Side-chain swaps in a minibinder for a Eubacteriales SON protein

The target, a SON protein from Eubacteriales or possibly one domain of it: MIEIYTNYLKQCLNNAGAKIFYTSLKELETSNTSSFTGIFVVSEDLEKAYGKKVIYKNNEKFRRKEKFKRKINFQVLIGDINVLKVENIFTKFMSEIDDKLILENGDVAFIEFSKAEYIDKKDTILKSEITLQIDITFTELIYKDYLFKDINWGGDGEYVKEKC

The starting design, an 86-residue minibinder: HHEVTERDRARADRLFERSLRRFERLEREFARAKNTSRTRRRRRRVFRSFNRVAMYYFALKYARDPEKRARYYRRFLRYVKEFEKQ

Predicted starting complex, target first:
């Protein structure tokens, strides 16, 4: 999933006019370019999720039991010597990116911006004089589907856990 | 401890627009000028000075923290004055 989200961000940034991409801090640290784009995963958060719902797939009934909301926190860096170029890429990037991404299996990842902030050169090892940091979070649901069979429930409707 | 007001933001917008127009005029003049060491050095100074104006203008626009907003507004005003000397 992280690779899919990274590639989505890369595509949006490329469409916005970004040219040079780094997904490794080591590559960025050894770069001599003053014009760059960085896409980094900085953290993940897992929250227990308790939602339950009925799903139908191929005329079969399933109980979808939510397990976690997975939040994947990215930092996008746009570096250049020209602030107007950084601002132009950022503005176009904000127009390119959607509030959700539909995955191949039909699941949805939600996309949220939390903030954008210009970074002072002296607070970083970056070669660019100007760097804009953009914080982006992808939120996906982790769940399990249980085949819903009407086989004598024992009369209480209690869902029997899988024997592990 | 001065909060950035709506009036302050409108002032910043006007000053930035004026600075941008001046920068664009200067860049057109440099494009027509002879490519001498003096002209190249002046062009770099003008670019660096304007770039600081633009940086703090957008930093102010995006900042959420009131203390950061006030700091960026004061820096913006300072760099506008410095750029106007160019």
């Amino acid at each position: 999933m992280i690779e899919i989200y990274t590639n989505y961000l890369k595509q949006c940034l490329n469409n916005a006019g970004a040219k040079i991409f780094y997904t490794s801090l080591k590559e960025l640290e050894t770069s001599n370019t003053s014009s760059f784009t960085g896409i980094f995963v900085v953290s993940e958060d897992l929250e227990k999720a308790y939602g339950k719902k009925v799903i139908y797939k191929n005329n079969e009934k399933f109980r979808r039991k939510e397990k976690f909301k997975r939040k994947i926190n990215f930092q996008v860096l746009i570096g250049d010597i020209n602030v107007l170029k950084v601002e132009n890429i950022f503005t176009k990037f904000m127009s390119e990116i959607d509030d959700k991404l539909i995955l191949e299996n039909g699941d949805v990842a939600f996309i949220e911006f939390s903030k954008a902030e210009y970074i002072d050169k002296k607070d970083t090892i970056l070669k660019s004089e100007i760097t804009l940091q953009i914080d982006i979070t992808f939120t996906e649901l982790i769940y399990k589907d249980y085949l819903f069979k009407d086989i004598n429930w024992g009369g209480d409707g209690e869902y029997v856990k899988e024997k592990c | 401890h001065h909060e950035v007001t709506e009036r302050d933001r409108a002032r910043a917008d006007r000053l930035f627009e004026r600075s941008l127009r001046r920068f664009e005029r200067l860049e057109r003049e440099f494009a027509r000028a002879k490519n001498t060491s003096r002209t190249r050095r002046r062009r770099r100074r003008v670019f660096r000075s304007f770039n600081r104006v633009a940086m703090y203008y957008f930093a102010l626009k995006y900042a959420r923290d009131p203390e950061k907003r006030a700091r960026y507004y004061r820096r913006f005003l300072r760099y506008v004055k410095e750029f106007e000397k160019q």

The site on the target combines helix residues Val83, Leu84, Glu87 and Phe90, a strand running from Ser114 to Tyr118, strand residues Ile130 and Leu132, and nearby loops. The binder meets it mainly with its second helix, from Phe47 to Tyr62, while its Arg64 reaches the target's strand and its Lys68 pairs with target Glu117.

All structures and changes in binding here come from prediction, not experiment. Every swap is in the binder, and each mutant is built on and compared with the template, the best design so far.

1. Problem: What happens with Phe47Gln, Asn51Asp, Ala59Ile and Arg64Met?

Solution: The mutant scores far below the template, and no reliable complex emerges. In the template, Phe47 rests on target Ile81 and Asn82, Asn51 hydrogen-bonds to the backbone of target Ile81 and Val83, and Arg64 bonds to the backbone of target Ser114. Ala59 only grazes target Tyr118. With an aromatic ring and two hydrogen-bonding groups replaced together, no single swap can be blamed.

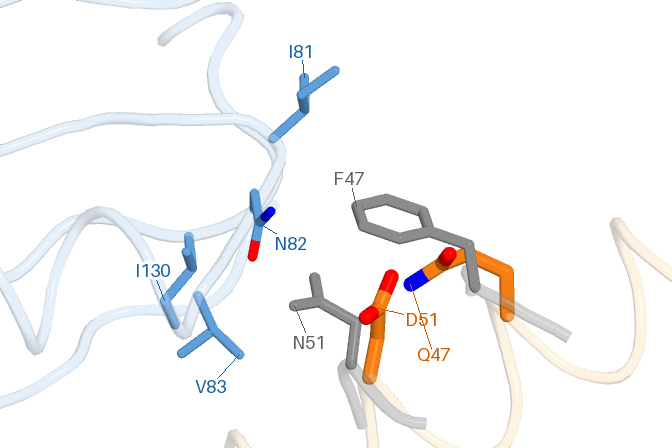
Asn51Asp and Phe47Gln beside target Ile81, Asn82 and Val83, with old side chains in gray, new ones in orange and target residues in blue. Throughout, dashed lines are the polar contacts of just the one model drawn; a bond that most other predictions lack is treated as absent in the text.

2. Problem: How does Asn51Asp fare alongside Gln86Leu?

Solution: Predicted binding is far weaker, with no dependable pose. Binder Gln86 has no lasting target contact, so suspicion falls on position 51. Aspartate is nearly the shape of asparagine, but it is charged and lacks the amide's hydrogen-bond donor, which probably makes it a poor partner for the backbone at target Ile81 and Val83.

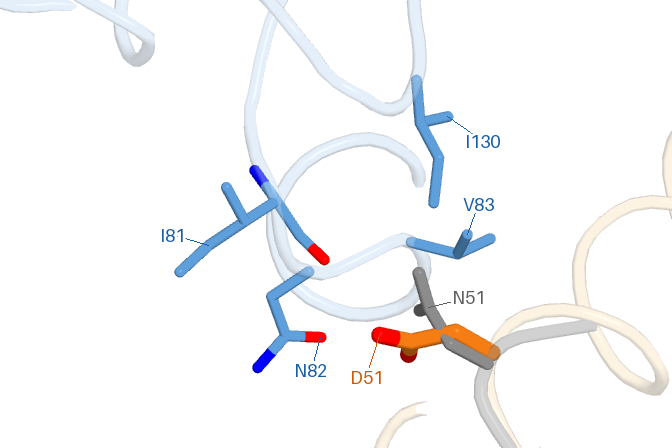
Asn51Asp near target Ile81, Asn82, Val83 and Ile130.

3. Problem: What do Phe47Glu, Arg48Lys, Met55Asn and Tyr62Trp do together?

Solution: They score far below the template, leaving the binder's placement uncertain. Phe47 and Met55 lie against target Ile81 and Ile130 respectively, greasy surfaces that polar replacements should suit less well. Tyr62 packs on target Phe90 and Tyr118 and hydrogen-bonds to target Glu87, a fit that bulkier tryptophan may not reproduce. Arg48 is only at the fringe.

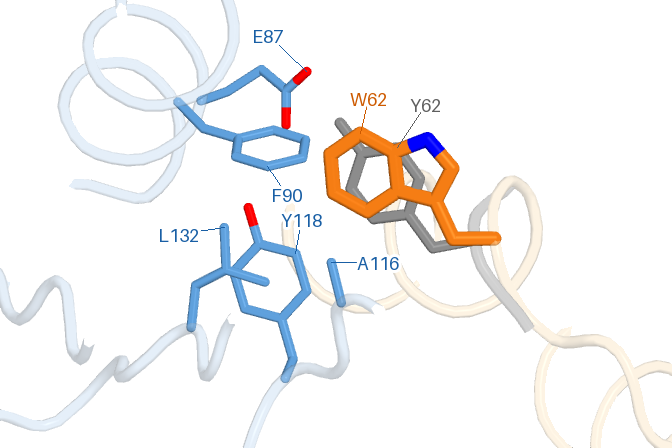
Tyr62Trp, overlaid on the template's pose, near target Glu87, Phe90 and Tyr118.

4. Problem: Where do Phe16Met, Asn51Leu, Phe58His and Arg64Gly leave the design?

Solution: It lands far below the template, without a trustworthy pose. Leucine cannot make the side-chain hydrogen bonds of Asn51, and glycine has no side chain to reach target Ser114. Histidine is smaller and more polar than Phe58, which packs on target Val83, Glu87 and Tyr118. Any of these could matter, while Phe16 merely brushes target Leu84.

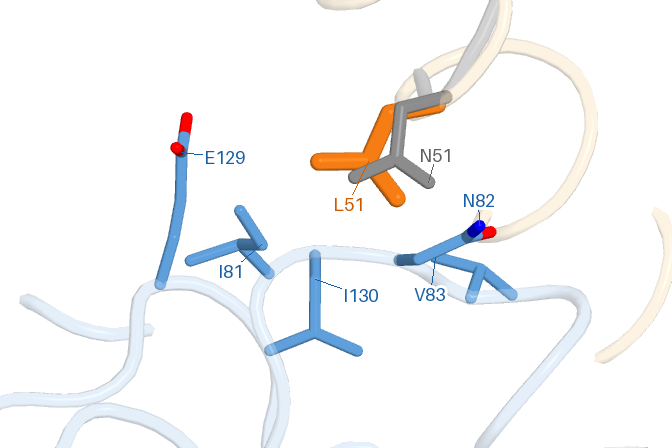
Asn51Leu, overlaid on the template's pose, near target Ile81, Asn82 and Val83.

5. Problem: What is the effect of Leu26Phe, Tyr62Arg, Arg64Gln and Arg69Gln?

Solution: Predicted binding is weaker. Arg62 turns the hydrogen bond with target Glu87 into a salt bridge and packs on target Phe90 and Ala116, but loses target Tyr118. Gln64 only skims target Ser114, and binder positions 26 and 69 stay out of contact. Elsewhere, Met55 lets go of target Ile130 and Phe58 of target Tyr118. The new charge pair apparently cannot make up for what is lost.

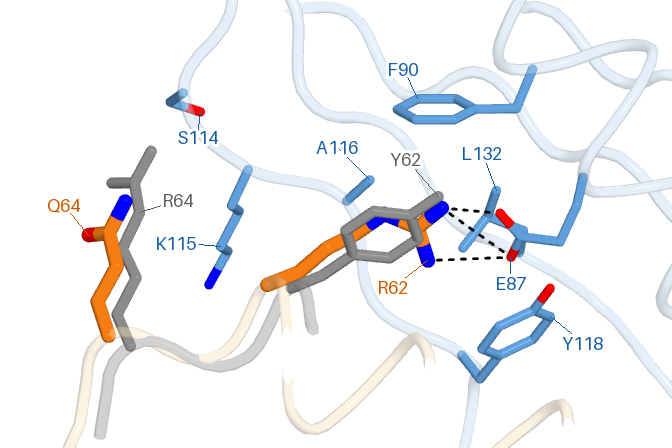
Tyr62Arg and Arg64Gln with target Glu87, Phe90, Ser114 and Tyr118.

6. Problem: How does the binder take Phe47Tyr and Arg64His?

Solution: This pair scores far below the template and yields no convincing complex. Tyrosine adds a hydroxyl to the ring that sits on target Ile81 and Asn82, while histidine is shorter and stiffer than the arginine that reaches target Ser114 and Lys115. The old contacts do not reveal why the drop is so large.

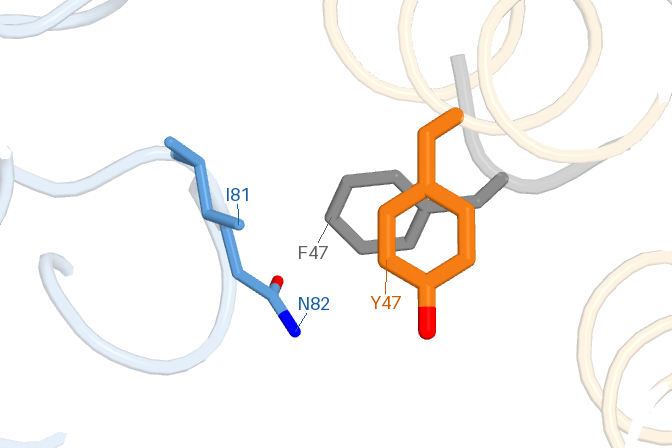
Phe47Tyr next to target Ile81 and Asn82.

7. Problem: What follows from Arg44Glu and Met55Phe?

Solution: Predicted binding is far stronger, and this mutant becomes the template, carrying both swaps forward. Met55 packed only on target Ile130, whereas Phe55 also reaches target Val83 and Tyr118. A broad, rigid ring seems to fill this hydrophobic patch better than a flexible chain. Binder position 44 has no steady contact before or after, so Phe55 is the likelier cause, though it is not tested alone.

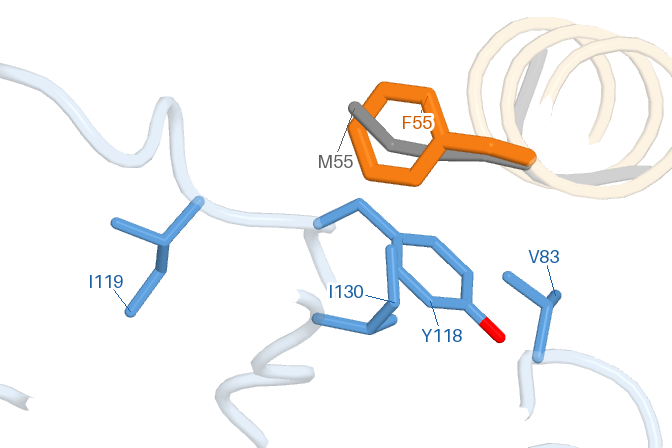
Met55Phe among target Val83, Tyr118, Ile119 and Ile130.

8. Problem: What comes of Phe47Ile, Phe55Leu, Phe58Tyr and Ala59Gln?

Solution: The score falls far below the template's, and the pose becomes unreliable. Isoleucine and leucine are still hydrophobic, but lack the flat faces that Phe47 lays on target Asn82 and Phe55 on target Val83, Tyr118 and Ile130. Positions 58 and 59, both near target Tyr118, gain polar groups. Shape may matter here as much as greasiness.

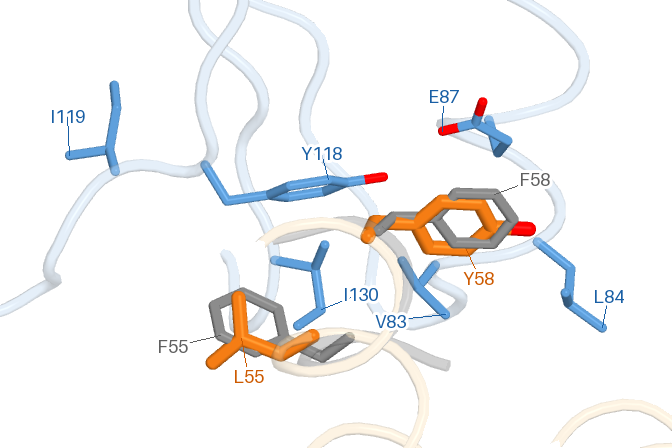
Phe58Tyr and Phe55Leu near target Val83, Glu87, Tyr118 and Ile130.

9. Problem: How do Asn51Gly, Ala54Ile, Phe55Ile and Ala59Trp play out?

Solution: Predicted binding is far weaker, and the binder finds no well-defined position. Glycine removes the amide that bonds to the target backbone, and isoleucine replaces the ring at 55. Ala54 sits against target Val83 and Ala59 just reaches target Tyr118, so much larger residues there may also crowd the interface.

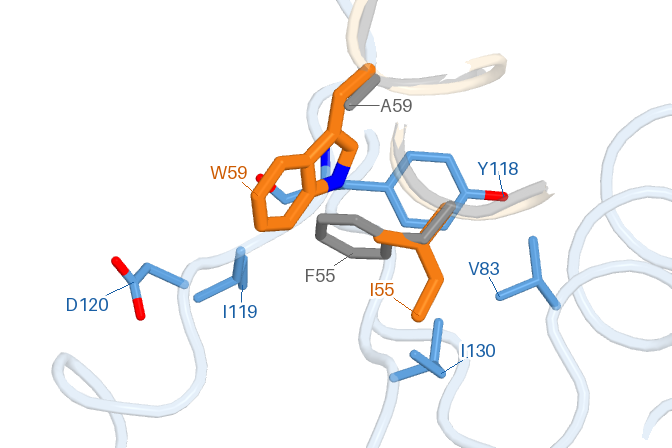
Phe55Ile and Ala59Trp, overlaid on the template's pose, near target Val83, Tyr118 and Ile130.

10. Problem: What about Phe55Tyr with Phe58Gln?

Solution: The mutant ranks far below the template, with no credible docking. Both phenylalanines pack on target Val83 and Tyr118. Adding a hydroxyl to one and turning the other into an amide brings polar groups into this shared patch, where they may lack partners. Their separate effects are unknown.

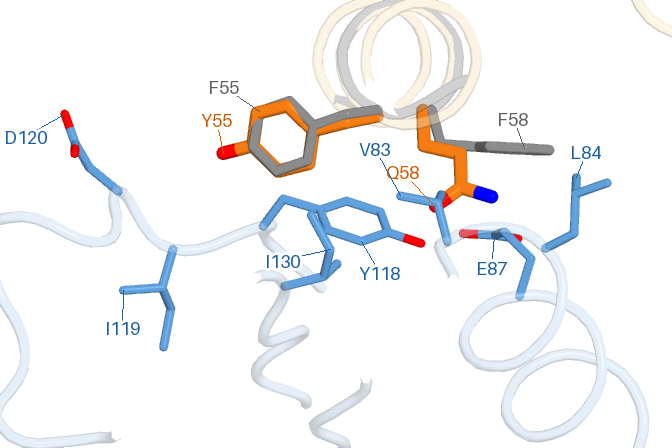
Phe55Tyr and Phe58Gln, overlaid on the template's pose, near target Val83, Glu87 and Tyr118.

11. Problem: What changes with Ala63Ser, Arg64Gln, Arg69Gln and Glu82Ala?

Solution: The mutant scores above the template and replaces it, so all four swaps are kept. Gln64 preserves the hydrogen bond to the backbone of target Ser114, though not arginine's packing on target Lys115. Binder positions 63, 69 and 82 make no steady contact, and the contacts do not explain the gain. Both glutamine swaps also appeared in mutant 5, hinting that its trouble lay with Tyr62Arg or Leu26Phe, albeit on a different template.

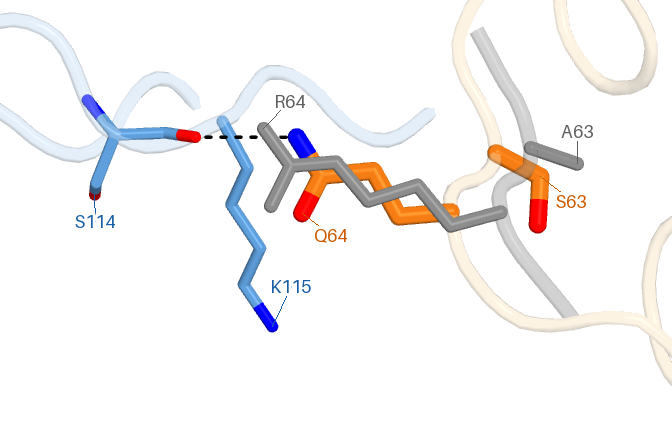
Arg64Gln and Ala63Ser beside target Ser114 and Lys115.

12. Problem: How does the design respond to Leu20Pro, Phe58Met, Arg71Met and Tyr72Val?

Solution: Predicted binding is far weaker. Met58 still packs on target Glu87 and Tyr118, and binder Lys61 gains a salt bridge to that glutamate. Positions 20, 71 and 72 lose only glancing contacts, which hardly accounts for the drop. Proline may disrupt the binder's first helix, or methionine may fill the space less well than a ring.

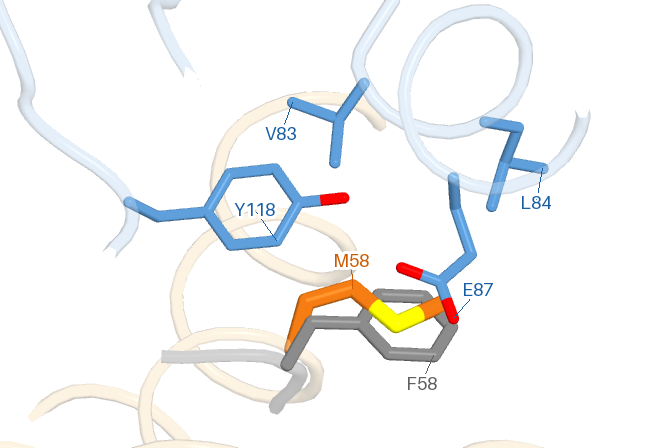
Phe58Met with target Val83, Leu84, Glu87 and Tyr118.

13. Problem: Do Ser37Lys and Phe76Leu make a difference?

Solution: The score is about level, and the template stays. Neither position, in the binder's second and third helices respectively, holds a steady target contact before or after. The added charge and the smaller hydrophobic side chain both appear tolerated.

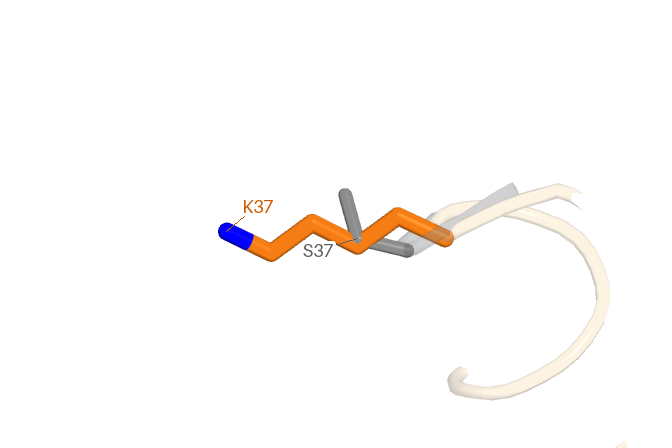
Ser37Lys, with no target residue close enough to draw.

14. Problem: What results from Thr39Ile, Arg40Ala, Arg41Ala and Arg48Lys?

Solution: Predicted binding is essentially unchanged, so the swaps are not kept. All four lie in the second helix, without lasting target contact in either form. Two positive charges disappear at no evident cost, suggesting that this stretch does little for recognition.

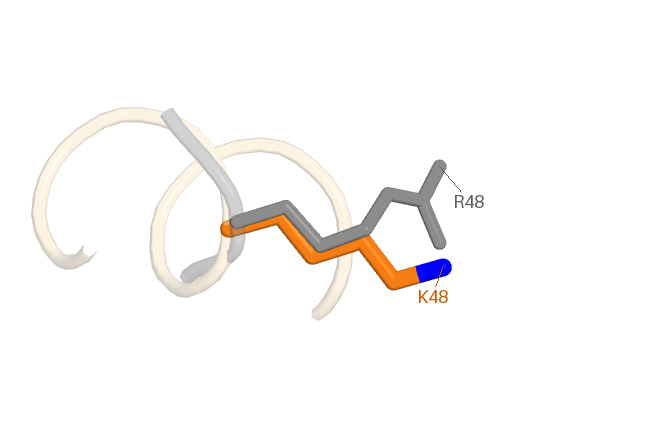
Arg48Lys, with no target residue near enough to show.

15. Problem: What do Phe16Lys, Asn51Ala, Tyr62Leu and Arg75Leu bring?

Solution: They score far below the template, and no pose can be trusted. Three polar links lose the groups that make them: Asn51 to the target backbone, Tyr62 to target Glu87, and Arg75's salt bridge to target Asp120. Lysine also puts a charge where Phe16 grazed target Leu84. These losses may well add up.

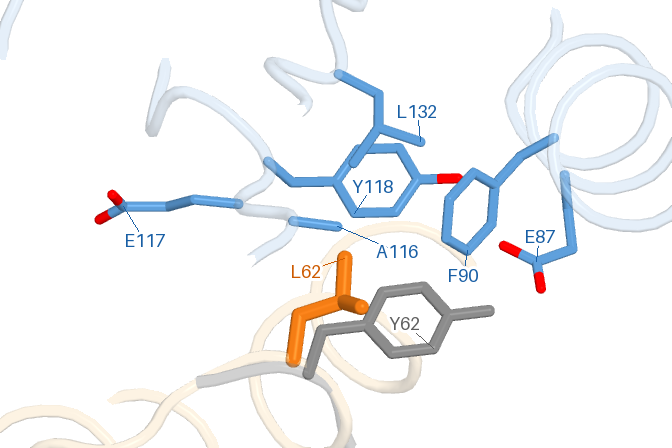
Tyr62Leu, overlaid on the template's pose, near target Glu87, Phe90 and Tyr118.

16. Problem: How do Arg48Lys and Gln86Leu fare as a pair?

Solution: They score about the same as the template, which is retained. Neither position engages the target steadily, before or after. Since Gln86Leu looks harmless here, Asn51Asp becomes a still likelier explanation for mutant 2.

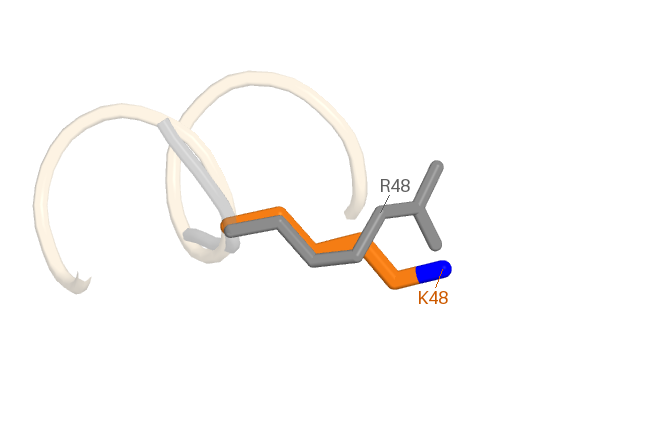
Arg48Lys, with no target residue within drawing range.

17. Problem: What happens with Phe47Tyr, Phe50Val, Tyr56Ser and Phe58Tyr?

Solution: Predicted binding is far weaker. Tyr47 loses the packing on target Asn82, Val50 no longer holds target Leu84, and Ser56 drops the hydrogen bond to target Asp120. Tyr58 keeps its contacts with target Glu87 and Tyr118. Binder Leu20 and Ala54 now pack on target Leu84, but that apparently does not compensate.

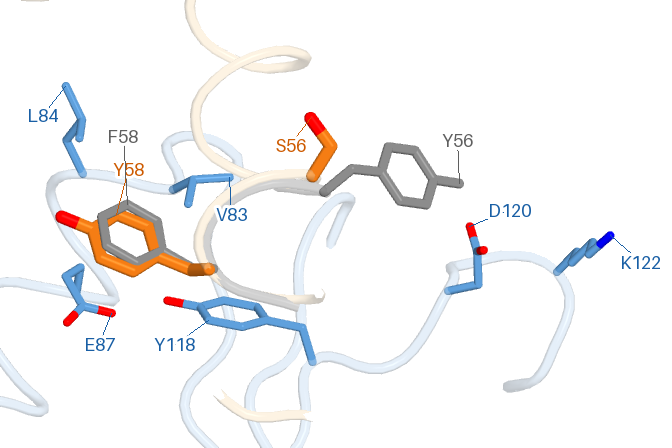
Phe58Tyr and Tyr56Ser with target Glu87, Tyr118 and Asp120.

The best design overall is mutant 11, which scores far above the start and has a confidently predicted interface. It carries Arg44Glu, Met55Phe, Ala63Ser, Arg64Gln, Arg69Gln and Glu82Ala.

Its sequence: HHEVTERDRARADRLFERSLRRFERLEREFARAKNTSRTRRRRERVFRSFNRVAFYYFALKYSQDPEKQARYYRRFLRYVKAFEKQ

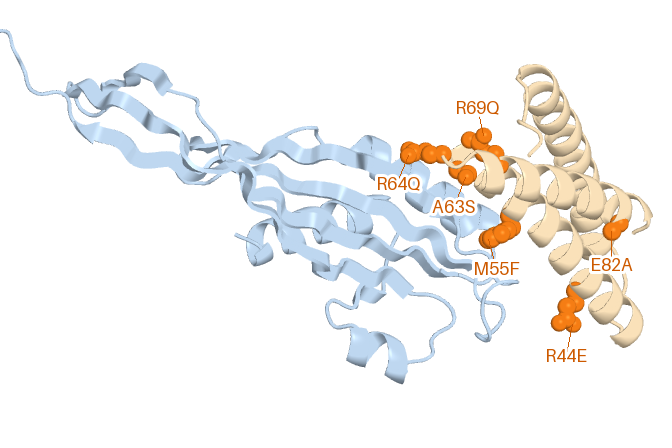
The final complex, with the target in pale blue, the binder in pale orange and side chains that differ from the start as orange spheres.

For this target, the predictions favor an aromatic face on the binder's second helix. Phe55 covers target Val83, Tyr118, Ile119, Asp120 and Ile130, with Phe58 beside it on target Glu87 and Tyr118. Phe47 and Phe50 rest on target Asn82 and Leu84 respectively, and small Ala54 fits against target Val83. Tyr62 supplies both a ring for target Phe90 and Tyr118 and a hydroxyl for target Glu87.

They also favor well-placed polar partners: binder Asn51 for the backbone of target Ile81 and Val83, Gln64 for the backbone of target Ser114, Lys68 for target Glu117, and Tyr56 and Arg75 for target Asp120.

The predictions argue against replacing Asn51, Phe47, Phe58 or Tyr62, trading Phe55 for something smaller or more polar, or putting proline in a helix, although these lessons come from combined swaps. Binder positions 37, 39 to 41, 48, 76 and 86 appear to leave more freedom.